Nanobody variants against a HicB family antitoxin

The binder covers a surface where a helix, neighbouring strands and loops present hydrophobic side chains alongside several acidic ones. This surface belongs to a type II toxin-antitoxin system HicB family antitoxin from a Dehalococcoidia bacterium. All structures and binding effects here come from computation, not experiment.

Target sequence: MSEAIEAVVHFKVTVRSVEHEGYWTTKALETGIVTAGPTRDEAEARNGEAHILLVRRVKRLGLVALAEFMDAHRIDYEIGDPALANRSAEQLPLAA

Starting nanobody: QVQLQESGGGLVQPGGSLRLSCAASGFPFSLLPLRWYRQAPGEEREFVAFINARGDRTNYADSVKGRFTISRDNGKNTLYLQMNSLKPEDTAVYFCVAPNDDFGLSWGQGTQVTVSS

The predicted pose of the binder on its target:
């Protein structure tokens, strides 16, 4: 069995989570993606998952496409190194 | 393909300074995050410094904080490392590093820095 190691893109998004009656919403400032959940943790986890899936799709288009996407949304990223350190409670460190 | 060429290494006394340059081509330089690594004889490659694509966020290994400064000139497709207050333990081959099309890392040939009395 051949071993293929897919390089990991490490990035962070900045989120704002808001409580409503009976649920939470989380919005990422860089992309505008909004997710919801019954708790803050679930709304934020769903936001992270949405971004991981999005970045994986852009990654399939190649490095230039990914670099252009990250620049357009002002998302800092690293490739092949450990995830960027969490700088505040309002940032989600993600790996795709 | 990404092409990276380091320069500016040499022999320097402890306490001295050097400025390394890395000329880059074959990719959209201004869009990619960049790094310096170093490797001393018999050691594994060690992270030295990181700079984001815009040049406004940096990160350093603890062993070089306050002494080294990473910078970039996106107009010249050039990455820099200003090394001040050099110590014998800074002796190493220094590499510039960029992401490549395989989502791996491309490495330059390296430039030797030797800090010796």
């Amino acid at each position: 069995m051949s071993e293929a190691i897919e390089a990991v893109v490490h990035f962070k998004v900045t989120v704002r989570s808001v409580e409503h009656e009976g649920y939470w919403t989380t919005k990422a400032l860089e992309t505008g993606i909004v997710t919801a959940g019954p708790t803050r943790d679930e709304a934020e986890a769903r936001n992270g998952e949405a971004h991981i899936l999005l970045v994986r799709r852009v990654k399939r288009l190649g490095l230039v496409a990914l670099a252009e996407f990250m620049d357009a949304h002002r998302i800092d990223y690293e490739i092949g190194d450990p995830a960027l350190a969490n700088r505040s409670a309002e940032q989600l460190p993600l790996a795709a | 393909q990404v092409q990276l060429q380091e320069s500016g290494g040499g022999l320097v006394q402890p306490g001295g300074s050097l400025r390394l340059s890395c000329a880059a081509s074959g990719f959209p330089f201004s869009l990619l995050p960049l790094r310096w690594y170093r490797q001393a004889p018999g050691e594994e490659r060690e992270f030295v410094a990181f700079i984001n694509a815009r040049g406004d966020r940096t990160n350093y290994a603890d062993s070089v904080k306050g002494r080294f400064t990473i910078s970039r000139d996106n107009g010249k497709n050039t990455l820099y490392l200003q090394m001040n207050s050099l110590k014998p333990e800074d002796t190493a081959v220094y590499f510039c590093v960029a992401p490549n099309d395989d989502f791996g890392l491309s490495w330059g040939q390296g430039t030797q820095v030797t800090v010796s009395s």

Numbering is sequential along each chain, not by an antibody scheme. Every edit is made to the binder, and each variant is compared with the template, the best design so far.

1. Arg54 in CDR2 forms a salt bridge and a backbone hydrogen bond with target Asp71, while lying near target Arg74. How would Arg54Gly fare against the template? Prediction: likely worse. Glycine makes no steady contact, and binder Asn52 stops packing on target Asp76. Removing the side chain may loosen this loop's hold.

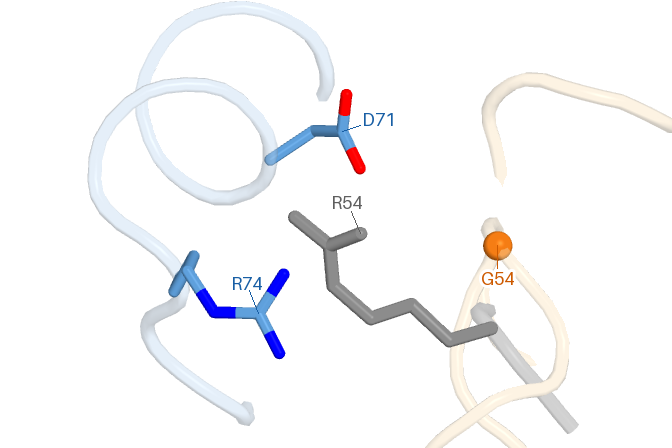
Arg54Gly near target Asp71 and Arg74, with the old side chain gray, the new one orange and target residues blue. In every panel, a dashed line is a polar contact in that particular model; the text follows the consensus of the predictions, so the two can differ.

2. Asn100 in CDR3 only grazes target Leu63. Does Asn100Thr help or harm binding? Prediction: it harms. Threonine grazes the same residue, and binder Pro28 loses target Val64. Branching close to the backbone may suit this loop poorly.

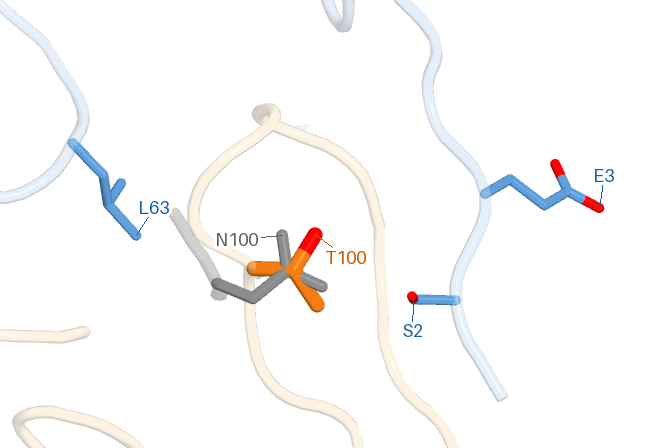
Asn100Thr with target Ser2, Glu3 and Leu63.

3. Pro28 in CDR1 rests on target Val64. Does Pro28Ala strengthen the hold? Prediction: no, binding stays roughly where it was. Alanine has no steady contact, so this template seems able to spare the packing. The edit is not kept.

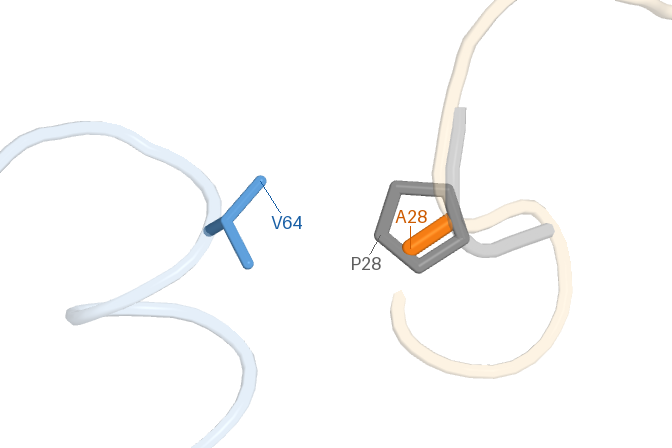
Pro28Ala beside target Val64.

4. Gly104 in CDR3 brushes target Ala7 and Ile79. How would affinity compare with Gly104Met? Prediction: roughly unchanged. Methionine packs on target Ile5 and binder Arg57 gains a salt bridge to target Glu78, but binder Arg54 loses its bonds to target Asp71. These changes may cancel, and glycine stays.

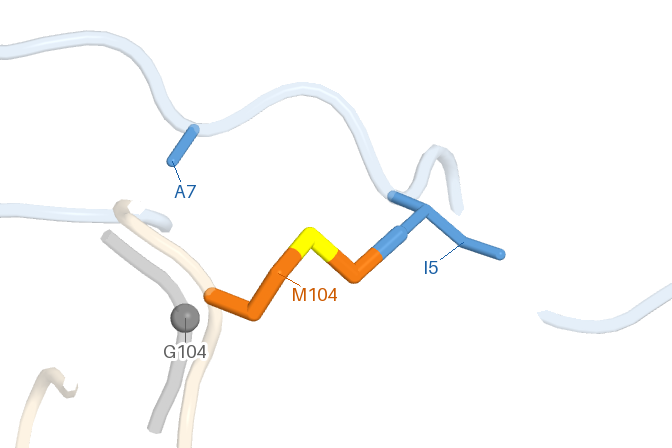
Gly104Met with target Ile5 and Ala7.

5. Binder Asn100 lies at the edge of target Leu63. How would Asn100Ile fare? Prediction: likely far worse. No reliable pose emerges, so contacts cannot explain the result. Isoleucine and threonine both branch at the beta carbon, which may disturb a loop shape that asparagine allows.

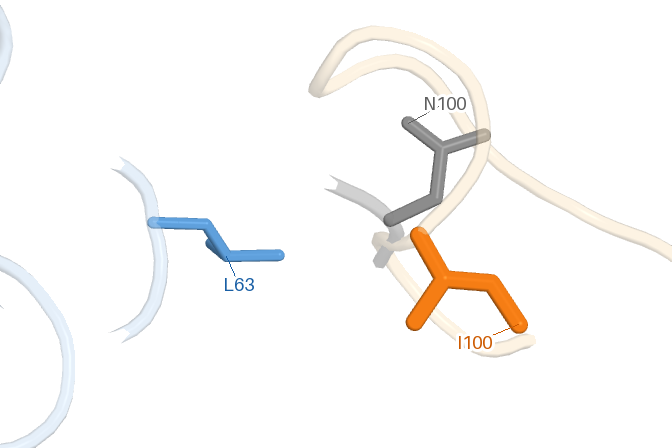
Asn100Ile near target Leu63.

6. Leu32 in CDR1 packs on Leu63 of the target helix. Is Leu32Ile a help or a harm? Prediction: a help, and this variant becomes the template. Isoleucine keeps that contact. Binder Phe103 gains packing on target Glu6 and a backbone hydrogen bond with target Ala7. Binder Arg57 bridges to target Glu78, while binder Arg54 leaves target Asp71 and Arg74. The different branching probably reseats the neighbouring loops.

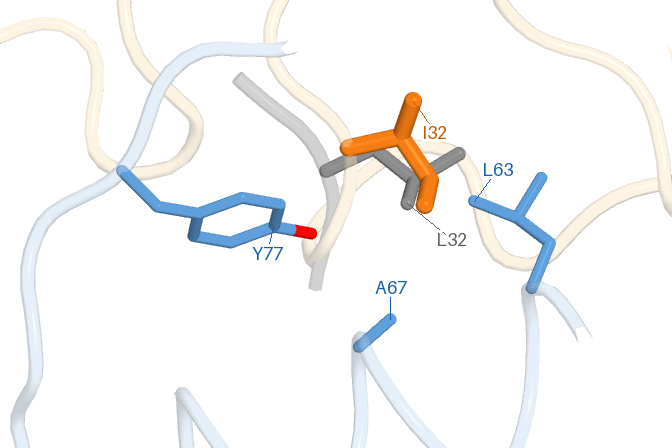
Leu32Ile with target Leu63, Ala67 and Tyr77.

7. Asn52 in CDR2 hydrogen-bonds to and packs on target Asp76. Does Asn52Asp tighten binding? Prediction: no, binding gets weaker. A hydrogen bond donor gives way to a negative charge beside another, and repulsion is the likely cost. Binder Arg54 regains its salt bridge to target Asp71 but also returns close to target Arg74.

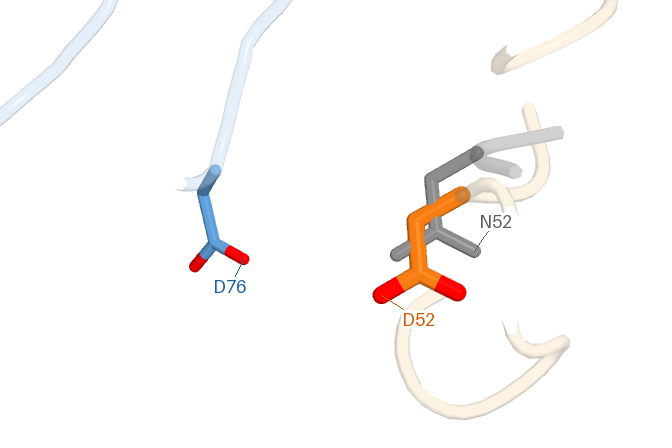
Asn52Asp beside target Asp76.

8. Asp102 in CDR3 hardly reaches target Glu6. What would Asp102His do to affinity? Prediction: leave it comparable, so the template stands. Histidine makes equally little contact, suggesting that this side chain sits outside the working interface.

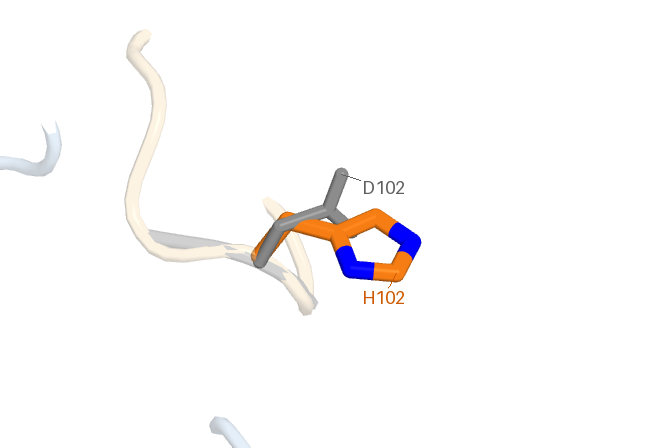
Asp102His, with no target residue close enough to be drawn.

9. Pro33 in CDR1 packs on target Tyr77. How would Pro33Ala compare with the template? Prediction: likely far worse. Alanine scarcely meets the tyrosine, binder Asn52 and Arg57 lose their bonds to target Asp76, and binder Phe103 leaves target Glu6. The proline ring probably both packs and holds the surrounding structure in place.

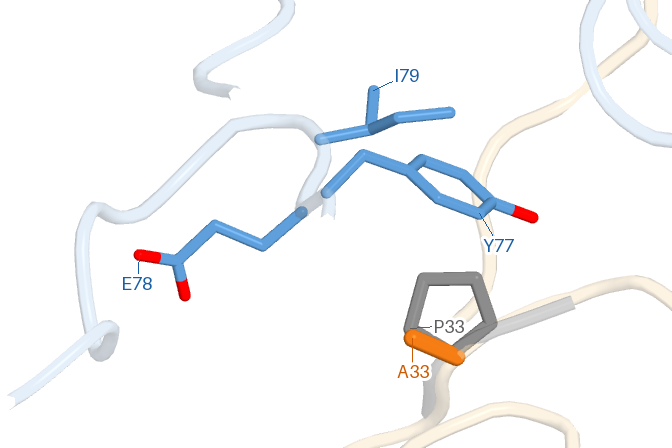
Pro33Ala with target Tyr77, Glu78 and Ile79.

10. Binder Pro28 still rests on target Val64. With Ile32 in the template, does Pro28Ala help or harm? Prediction: it harms. The Val64 contact goes, as do those of binder Arg57 with target Glu78 and binder Phe103 with target Glu6. Binder Phe47 gains target Ala83, and binder Arg54 nears target Arg74. An edit that was neutral earlier now costs something, perhaps because the Ile32 arrangement relies more on proline.

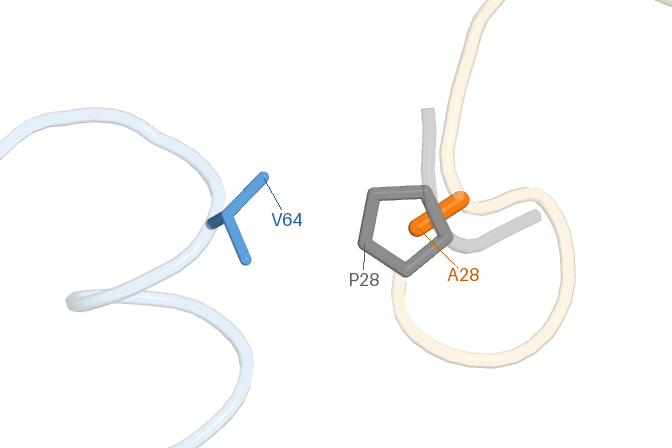
Pro28Ala and target Val64.

11. Binder Gly104 now brushes target Ile5. Does Gly104Arg strengthen the hold? Prediction: yes, and this variant becomes the template. Arginine packs on target Glu3 and Ala4. Binder Asn100 gains a hydrogen bond to target Ser2 and binder Phe50 reaches target Ala83, although binder Phe103 leaves target Glu6 and binder Arg54 approaches target Arg74. A long, positive side chain may suit the target's acidic N-terminus better than methionine does, though no salt bridge appears.

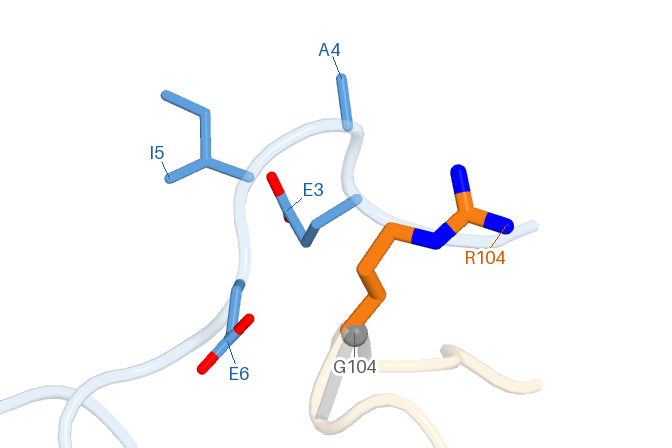
Gly104Arg with target Glu3, Ala4, Ile5 and Glu6.

12. Phe103 in CDR3 packs on target Val9, Lys59, Gly62, Leu63, Leu66 and Ile79, and shares a backbone hydrogen bond with target Ala7. How would affinity compare with Phe103Ser? Prediction: far lower. The backbone bond survives, but all that packing disappears, and small gains in CDR2 come with further losses elsewhere. Serine is presumably too small and polar to fill this largely hydrophobic pocket.

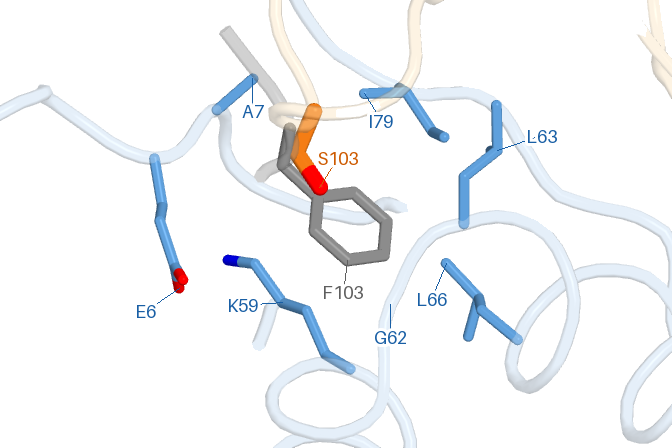
Phe103Ser with target residues including Ala7, Lys59, Leu63, Leu66 and Ile79.

13. Binder Ile32 packs on target Leu63. How would Ile32Leu fare alongside Arg104? Prediction: likely worse. Leucine keeps the contact, but binder Asp101 loses its hydrogen bonds to the Leu63 backbone and binder Phe50 leaves target Ala83. Binder Arg104 and Leu105 gain packing on target Ile5 and Ile79, respectively. Isoleucine again seems to position the loops better.

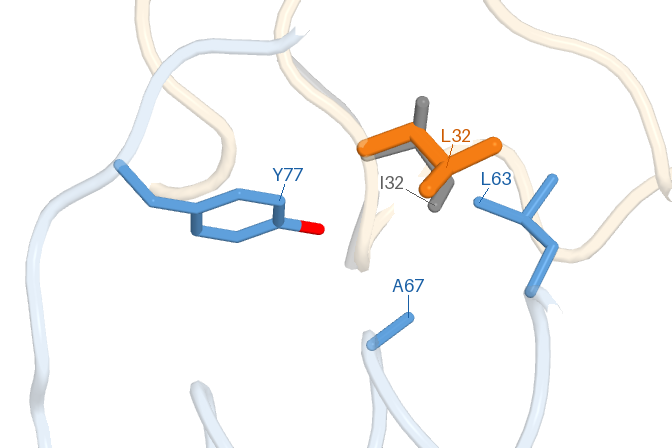
Ile32Leu with target Leu63, Ala67 and Tyr77.

14. Arg35 in CDR1 packs on target Gly80 and hydrogen-bonds to the backbone of target Asp81. Would Arg35Trp help or harm? Prediction: harm. Tryptophan packs on target Ile79 and the pose shifts. Binder Asp101 finds new contacts, but binder Phe50 loses target Ala83 and binder Asn100 loses target Ser2. The rigid ring probably cannot copy arginine's flexible reach to the backbone.

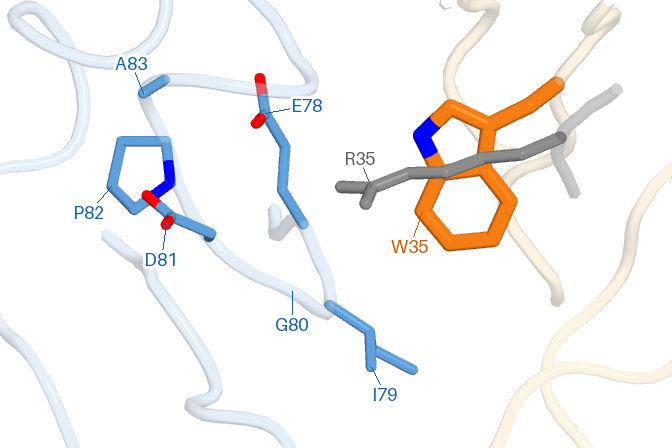
Arg35Trp beside the target stretch from Glu78 to Ala83.

15. Binder Pro33 now packs on both Tyr77 and Glu78 of the target. Does Pro33Ile strengthen binding? Prediction: no, it weakens it. Isoleucine keeps only Tyr77. Binder Asn52 gains packing on target Asp76, but binder Arg35 and Phe50 lose target Gly80, Asp81 and Ala83. Bulk may replace some of the packing that alanine lacks, but apparently not proline's shape.

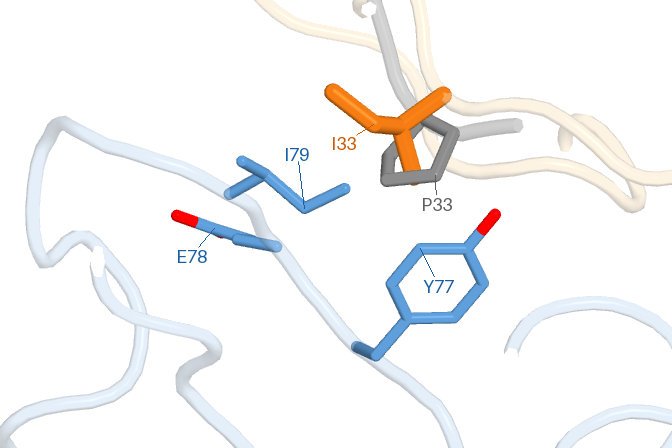
Pro33Ile with target Tyr77, Glu78 and Ile79.

16. Binder Asp102 remains at the fringe of target Glu6. How would affinity compare with Asp102Ser? Prediction: about the same, and the edit is not kept. Serine is just as peripheral, and binder Asp101 loses a backbone hydrogen bond to target Leu63 without evident cost. Charge at position 102 seems to matter little.

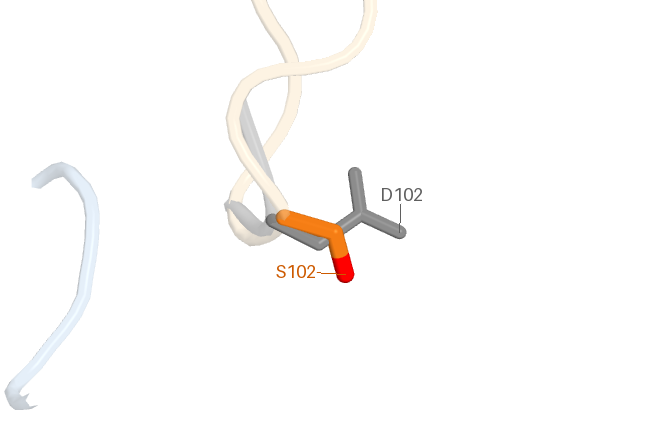
Asp102Ser, with no target residue near enough to show.

17. Asn59 in CDR2 packs on target Ala83. How would Asn59Tyr fare? Prediction: likely on par, so asparagine stays. Tyrosine touches the same residue, while binder Pro33 loses target Glu78. The larger ring seems to find nothing more to grip.

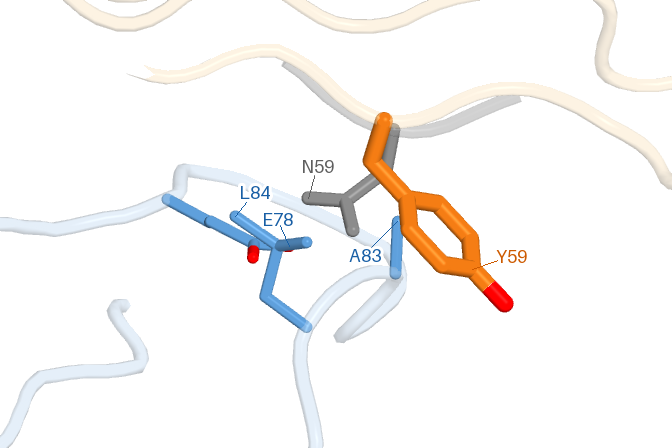
Asn59Tyr with target Glu78, Ala83 and Leu84.

The best design overall carries Leu32Ile and Gly104Arg. It is predicted to bind far better than the starting nanobody, with moderate confidence in the modelled interface.

Final nanobody: QVQLQESGGGLVQPGGSLRLSCAASGFPFSLIPLRWYRQAPGEEREFVAFINARGDRTNYADSVKGRFTISRDNGKNTLYLQMNSLKPEDTAVYFCVAPNDDFRLSWGQGTQVTVSS

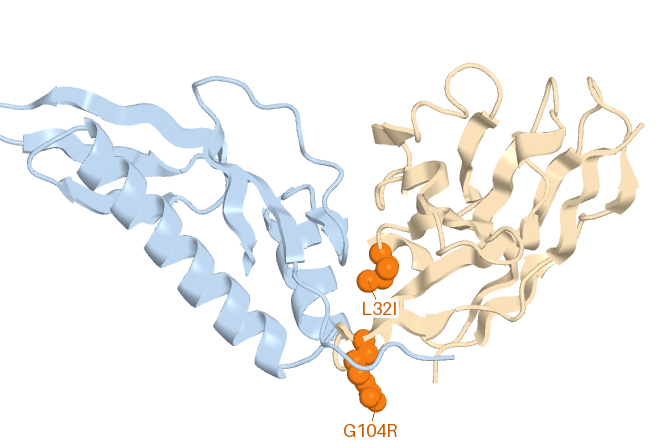
The whole final complex, with the target pale blue, the binder pale orange and the side chains that differ from the start as orange spheres.

For this target, the predictions favor a large hydrophobic side chain, here phenylalanine, at binder position 103, in the pocket around target Leu63, Leu66 and Ile79. In CDR1 they favor isoleucine at 32 against target Leu63, proline at 33 against target Tyr77, and proline at 28 once Ile32 is present. Arginine is preferred at binder position 35, reaching the target backbone, and at 104, along the acidic N-terminus. Binder position 52 suits a neutral hydrogen bond donor facing target Asp76, and Arg54 is preferred to glycine in the starting design, although its salt bridge does not persist.

The predictions argue against shrinking binder Phe103, replacing Pro33, or placing an acid at 52, tryptophan at 35 or a beta-branched residue at 100. Binder positions 59 and 102 tolerate the substitutions tried but gain nothing from them.